# Reading a minibinder's interface with an MmyB-like domain

A tryptophan on a helix near the start of the target's chain marks this binding site, beside a stretch of strand and several loops. The target is an MmyB-like transcription regulator ligand binding domain-containing protein from Streptomyces, and its partner is a 93-residue minibinder. All structures and binding effects described here are predicted by computation, not measured.

Target sequence: MHEVWRTVVEGVSDSMAYITDRHWNLVAHNADFEALFLPGGKPSNVMRWMLLDEQARTVTLTNWAEDWAPVVCPALREAAAQNPADPELIDLATDVRLDPVVGPIYKATGTTRALHPDGVVRPIHHAVRGPGWVVVSAANPLTQIDARVVFMQFHPGTTRPHLPFPLSTEDNHWVPPGRA

Starting binder: SEEEKEYRKFAKESGPRLNKLLGQLSKVLKKNESDVTKDPKAIGNLVMKATTTYQFLEIYLVLLGMPVPKLEFIADVDDKGKQTLAHRFYFPN

Computed backbone of the complex, before any changes:
Amino acid sequence: MHEVWRTVVEGVSDSMAYITDRHWNLVAHNADFEALFLPGGKPSNVMRWMLLDEQARTVTLTNWAEDWAPVVCPALREAAAQNPADPELIDLATDVRLDPVVGPIYKATGTTRALHPDGVVRPIHHAVRGPGWVVVSAANPLTQIDARVVFMQFHPGTTRPHLPFPLSTEDNHWVPPGRA
Amino acid sequence: SEEEKEYRKFAKESGPRLNKLLGQLSKVLKKNESDVTKDPKAIGNLVMKATTTYQFLEIYLVLLGMPVPKLEFIADVDDKGKQTLAHRFYFPN
């Protein structure tokens, strides 16, 4: 992993931020990301945390079966399909497929991704800050193509936020049916 | 159909949103060039803001069936140890 991108991620102050390798192993993160977890709860692999960790899918990742697993599973399925000779990816996808809780969701989502603007806004229960929402985005580092750089901007409260750059509340409506 | 009516409403309303997102992205990217020179610690927040704006732009363009530009970052350290950031924002051919 290129040390410049580690420094970029660690310097983010306005959002939770982390970087993983191509297998979703956590490589670096900022203090805001670490604060998401109670002491000792920080995961070593972010994909395993999102899809397999019992506390993640029952406590931290609010409405997990509808708002997290169906959005996340296509990314893993595609990575495994694109890299059939990568044993770490295949093991990860196999563990997810065989899990009695996420496995049915993994099989049902196929290759379809969430494509509407609200698909990047997900409910979360922050360990310190309480219930809220995260806006999730990912950067494309040109010189680190095997890295995943992810930002999670936390918004407290029970009301789903509009777009992270507020256009206005009237401009931020999402309507197209049938696209998860 | 009901789905077609909702899509046409979405498409009609998305033009102003796209223009606003493009303006916001351009502004953030311009500020990136200025602020990085003055405060290298700002690089992470500027990447984050540009990335988030770009992701909403990308999603709207995909849903509208429009060409999707790429936004790529080059983060580096110059000969004096100072962090630098550049970007490429373009429509691939």
């Amino acid at each position: 992993m290129h040390e410049v991108w580690r420094t970029v991620v660690e310097g983010v102050s306005d959002s939770m931020a982390y970087i993983t390798d191509r297998h979703w192993n956590l490589v670096a993160h900022n203090a805001d990301f670490e604060a998401l977890f109670l002491p000792g709860g920080k995961p070593s692999n972010v994909m395993r945390w999102m899809l397999l960790d019992e506390q993640a899918r029952t406590v931290t990742l609010t409405n997990w079966a509808e708002d997290w697993a169906p959005v996340v599973c296509p990314a893993l399925r595609e990575a495994a399909a694109q890299n059939p000779a990568d044993p770490e990816l295949i093991d990860l996808a196999t563990d997810v497929r065989l899990d009695p809780v996420v496995g049915p969701i993994y099989k049902a989502t196929g290759t379809t991704r969430a494509l509407h603007p609200d698909g990047v806004v997900r409910p979360i229960h922050h360990a310190v800050r309480g219930p809220g929402w995260v806006v999730v985005s990912a950067a494309n580092p040109l010189t680190q193509i095997d890295a995943r750089v992810v930002f999670m901007q936390f918004h407290p409260g029970t009301t789903r936020p509009h777009l992270p750059f507020p256009l206005s509340t009237e401009d931020n409506h999402w309507v197209p049916p049938g696209r998860a | 159909s009901e789905e077609e009516k909702e899509y046409r409403k979405f498409a009609k309303e998305s033009g102003p949103r796209l223009n606003k997102l493009l303006g916001q992205l351009s502004k953030v990217l311009k500020k990136n060039e200025s602020d990085v020179t003055k405060d290298p610690k700002a690089i992470g927040n500027l990447v984050m803001k540009a990335t988030t704006t770009y992701q909403f732009l990308e999603i709207y363009l995909v849903l509208l069936g429009m060409p999707v530009p790429k936004l790529e970052f080059i983060a580096d350290v110059d000969d004096k140890g100072k962090q630098t950031l550049a970007h490429r924002f373009y429509f691939p051919n």

The binder lays its second helix across the target's strands, while its first strand runs alongside target N140 and L142. Each step changes the incumbent, the best design so far, and every change is to a binder residue.

## The rim and the region around W5

Q: Might E6→Y make this a weaker binder of the target?

A: Not weaker, just about equivalent in the prediction, so the incumbent stays. This first-helix position trades target P177 for W174, and binder K49 loses its salt bridge to target D14. Gains and losses may cancel.

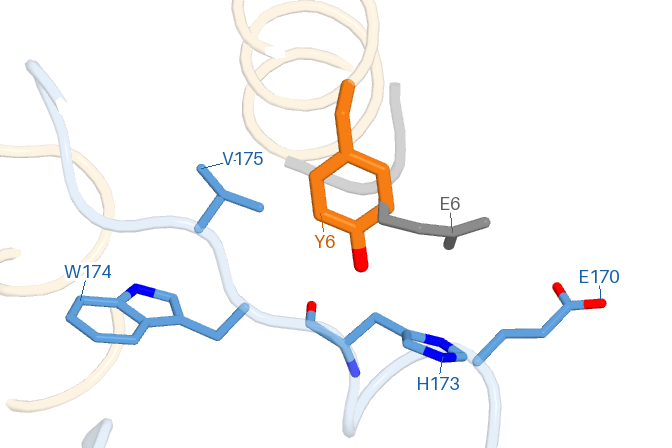
E6→Y near target H173 and W174, with the old binder laid onto the new pose, the old side chain gray, the new one orange and target residues blue. Each close-up shows one of several predicted models, with close polar atoms joined by dashes; the text counts only contacts that most of the models share.

Q: Does A75→Y strengthen binding?

A: No, predicted binding gets far weaker. The first-strand alanine rests against target W5, whereas tyrosine meets V4, and binder F73 loses its backbone hydrogen bond to target N140. The large ring probably pries the strand away.

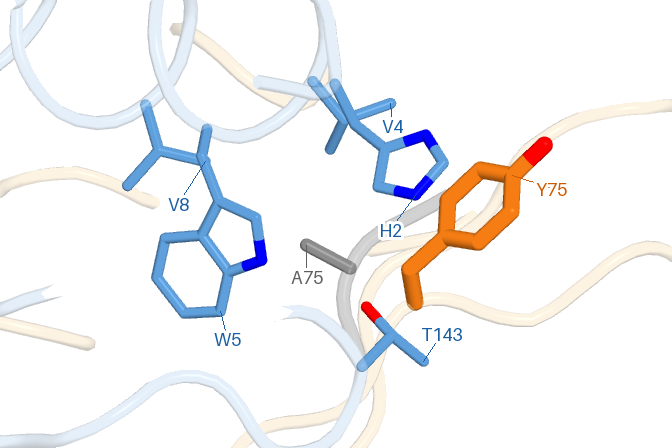
A75→Y beside target V4, W5, V8 and T143.

Q: Is binding preserved with V47→L, T51→S and I59→S together?

A: Preserved and improved, by prediction, and this variant becomes the incumbent. All lie in the second helix. Leucine keeps target W5 and F151 and also reaches V8 and A139. S51 retains only target F151, and S59 merely grazes H116 and P117. Elsewhere, binder V36 gains target T7 and V8, and binder K41 gains S13. Leucine may fill the hydrophobic patch better, but no single change can claim the credit.

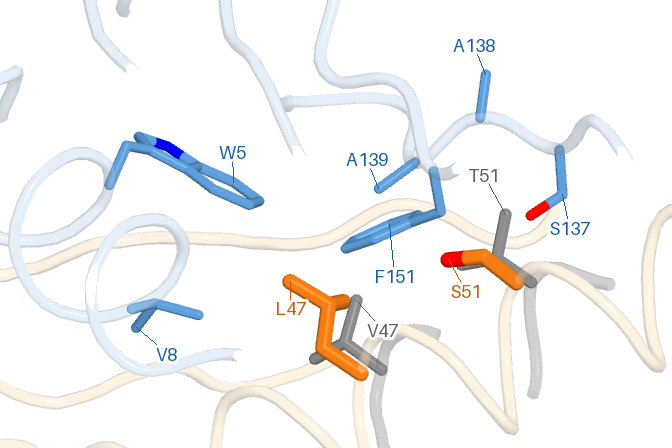
V47→L and T51→S among target W5, V8, A139 and F151.

## The helices facing the target's tail

Q: Is the Y7→E variant a poorer binder than the incumbent?

A: Yes, it is predicted to be poorer. The first-helix tyrosine leans on target R179 and hydrogen-bonds to it. Glutamate makes no lasting contact despite its complementary charge, perhaps because it lacks the ring's reach.

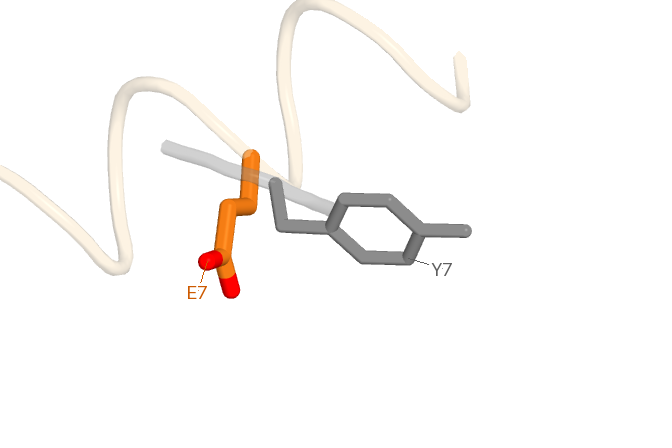
Y7→E, with the old binder laid onto the new pose and no target residue near enough to draw.

Q: Might F10→I, D76→L and R88→P together weaken the binder?

A: Yes, modelled binding is far weaker. First-helix position 10 loses target W174, first-strand L76 settles against target V4, and second-strand position 88 loses its faint touch on target L142. The binder also shifts. Proline often disrupts strands, though its effect is not isolated here.

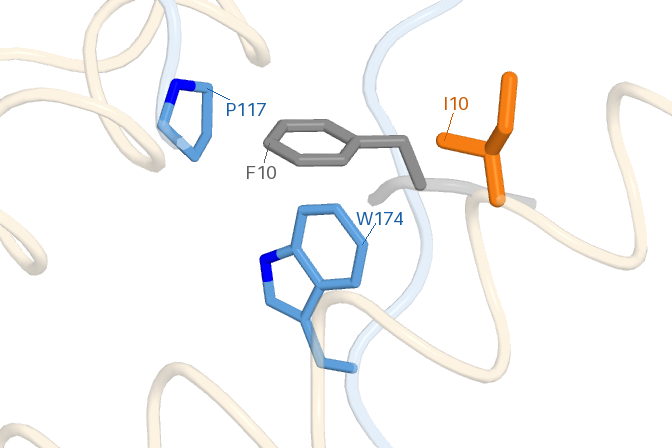
F10→I with target P117 and W174.

Q: Does L63→Y strengthen binding?

A: No, computed binding gets weaker. This second-helix position keeps target H116 and P117, and tyrosine adds contact with W174, including a hydrogen bond to its backbone. However, binder V36 loses target T7 and V8, and K41 trades target S13 for G11. The local gain may cost fit elsewhere.

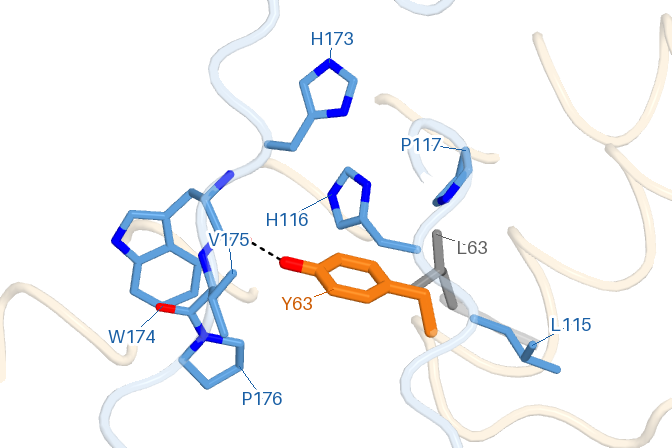
L63→Y beside target H116, P117 and W174.

## The second helix and the neighboring strands

Q: Is binding preserved with G44→F, S59→R and Q83→H?

A: No, it is predicted to be greatly reduced, and the variant cannot be placed reliably on the target. In the incumbent, second-helix G44 and S59 skim target V8 and V12, and H116 and P117, respectively. Second-strand Q83 hydrogen-bonds to target E3 and T7. Phenylalanine may not fit where glycine sits, but any of the changes could contribute.

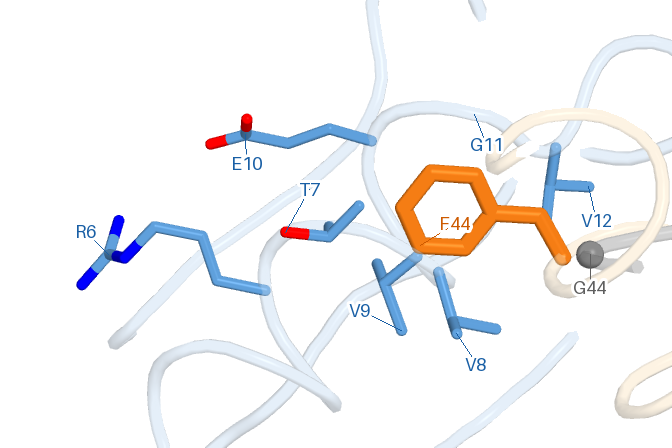
G44→F near target V8, G11 and V12, with the variant laid onto the earlier design's pose.

Q: Is the variant with M48→S, L71→T and R88→L a poorer binder than the incumbent?

A: Yes, far poorer in the prediction. Second-helix M48 covers target D14, S15 and F151. Serine hydrogen-bonds to S15 and keeps F151 but gives up D14. Strand positions 71 and 88 lose their marginal contacts with target N140 and L142, and the binder moves. Losing methionine's bulk is one plausible cause.

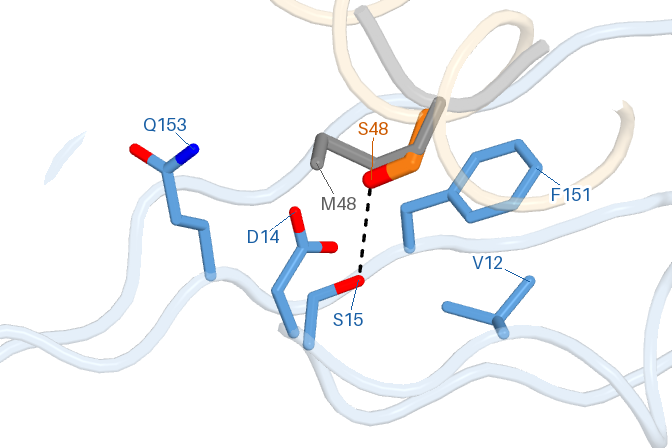
M48→S among target D14, S15 and F151.

Q: Might I43→L make this a weaker binder?

A: Yes, it is expected to bind far more weakly. Either side chain only brushes target V8 from the second helix, so local contacts explain little. Binder V36 and L47 both lose V8, suggesting that the altered branching disturbs neighboring packing.

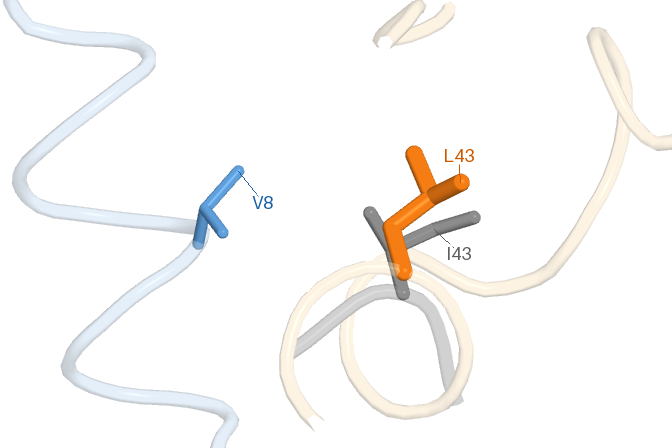
I43→L beside target V8.

Q: Does F56→I strengthen binding?

A: No, predicted binding weakens. From the second helix, phenylalanine spans target V120, V135, L163 and P164, while isoleucine reaches only L163. This broad hydrophobic patch seems to suit a broad ring.

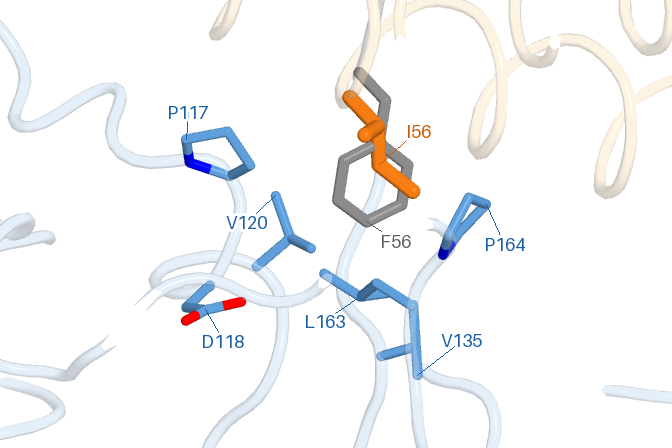
F56→I facing target V120, V135, L163 and P164.

Q: Is binding preserved in the K41→R variant?

A: No, modelled binding is reduced. This second-helix position moves from target S13 to G11, the binder shifts, and its V36 and L47 lose target V8. The charge is unchanged, so arginine's larger head may be responsible.

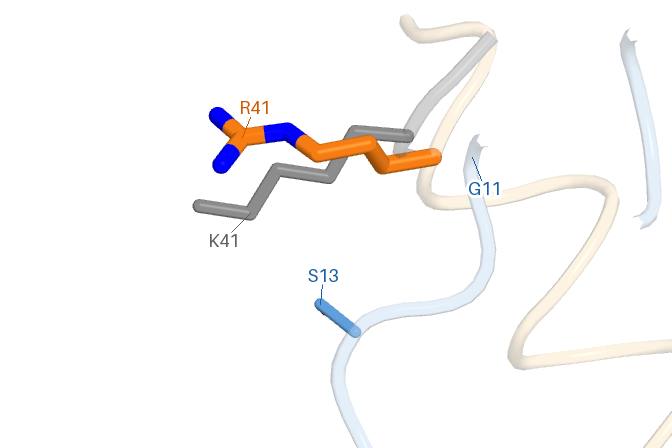
K41→R near target G11 and S13.

## The strand edge and the flanking helices

Q: Is the variant with E3→D, L64→F and F73→R a poorer binder than the incumbent?

A: Yes, it is predicted to be far poorer, with no dependable bound arrangement. The incumbent's helical E3 and L64 make no persistent target contact. First-strand F73, however, nestles against target W5 and A139 and pairs its backbone with N140 and L142. A charge in that hydrophobic spot is the likeliest cause, though it is not tested alone.

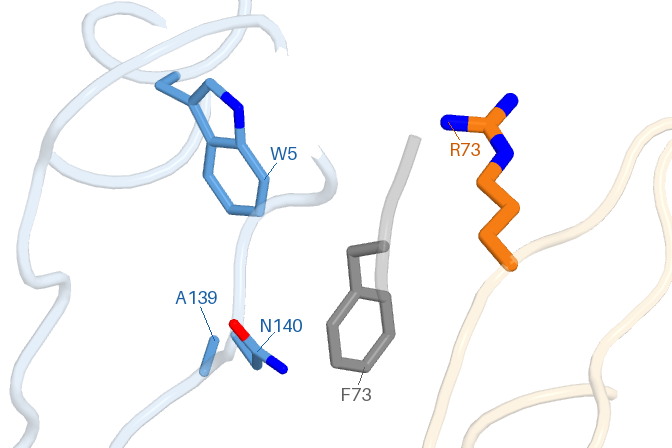
F73→R by target W5, A139 and N140, with the variant laid onto the earlier design's pose.

Q: Might D76→E weaken the binder?

A: No, predicted binding is in fact stronger, and this variant becomes the incumbent. The first-strand aspartate grazes target M1 and V4, glutamate grazes only V4, and binder L47 loses target V8. These contacts do not explain the gain.

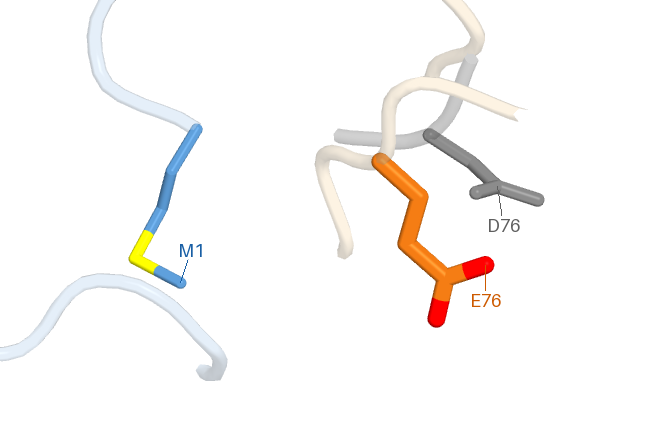
D76→E near target M1.

Q: Do S1→G, L18→I and K20→S strengthen binding?

A: No, computed binding gets weaker. Terminal position 1 and first-helix position 18 have no stable target contact before or after, while nearby S20 just reaches target F165. The binder shifts, losing the salt bridge from its K49 to target D14 and the backbone hydrogen bond from its A75 to target T143. The effect is probably indirect.

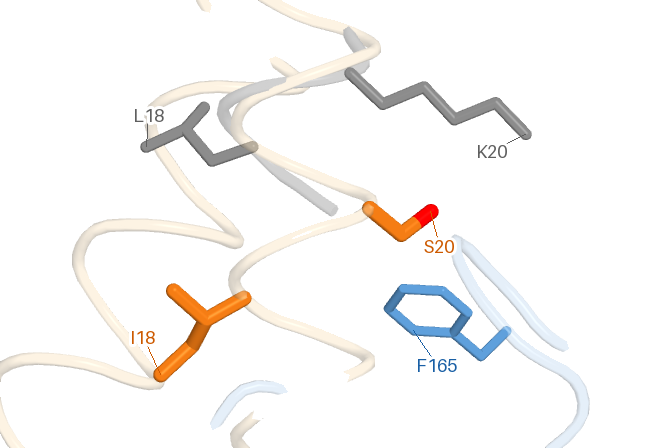
K20→S and L18→I with target F165, the old binder laid onto the new pose.

Q: Is binding preserved in the A75→L variant?

A: No, it is predicted to be reduced. Leucine keeps target V4 and W5 and adds V8, but this strand position's backbone hydrogen bond moves from target T143 to Q144, and binder V36 loses T7 and V8. As with tyrosine, extra bulk here appears to displace its surroundings.

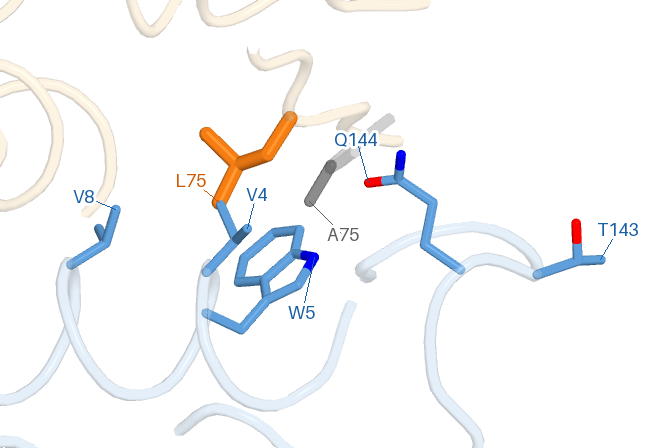
A75→L among target V4, W5, V8, T143 and Q144.

## The whole interface

The best design carries V47→L, T51→S, I59→S and D76→E, and its predicted binding is far better than the starting binder's.

Final binder: SEEEKEYRKFAKESGPRLNKLLGQLSKVLKKNESDVTKDPKAIGNLLMKASTTYQFLESYLVLLGMPVPKLEFIAEVDDKGKQTLAHRFYFPN

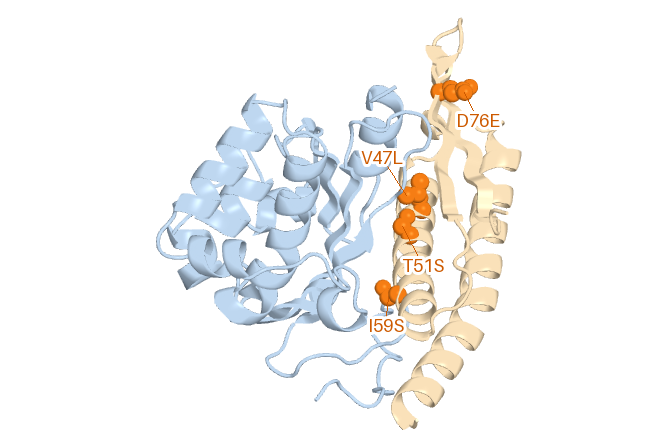
The final complex, with the target pale blue, the binder pale orange and side chains that differ from the start as orange spheres.

The predictions favor hydrophobic cover for target W5 and F151, supplied by binder L47, M48 and F73, with a small alanine at 75 and an aromatic F56 over target V120 and V135. Polar anchors complete the modelled interface: binder N45 hydrogen-bonds to target S13 and D14, K49 pairs with target D14, T52 and Q55 bond to the target strand around S137, and Q83 bonds to target E3 and T7. Glutamate is favored at binder position 76, while the serines at 51 and 59 are supported only in combination with L47.

The predictions disfavor bulk at binder position 75, tyrosine at 63, the ring-removing changes at 7 and 56, and even the conservative swaps at 41 and 43. Less certainly, they argue against a large residue at 44 or a charge at 73. Many variants with weaker predicted binding lose the contact of binder V36 with target T7 and V8, so the favored designs are those that keep this loop seated along with the strand's backbone hydrogen bonds.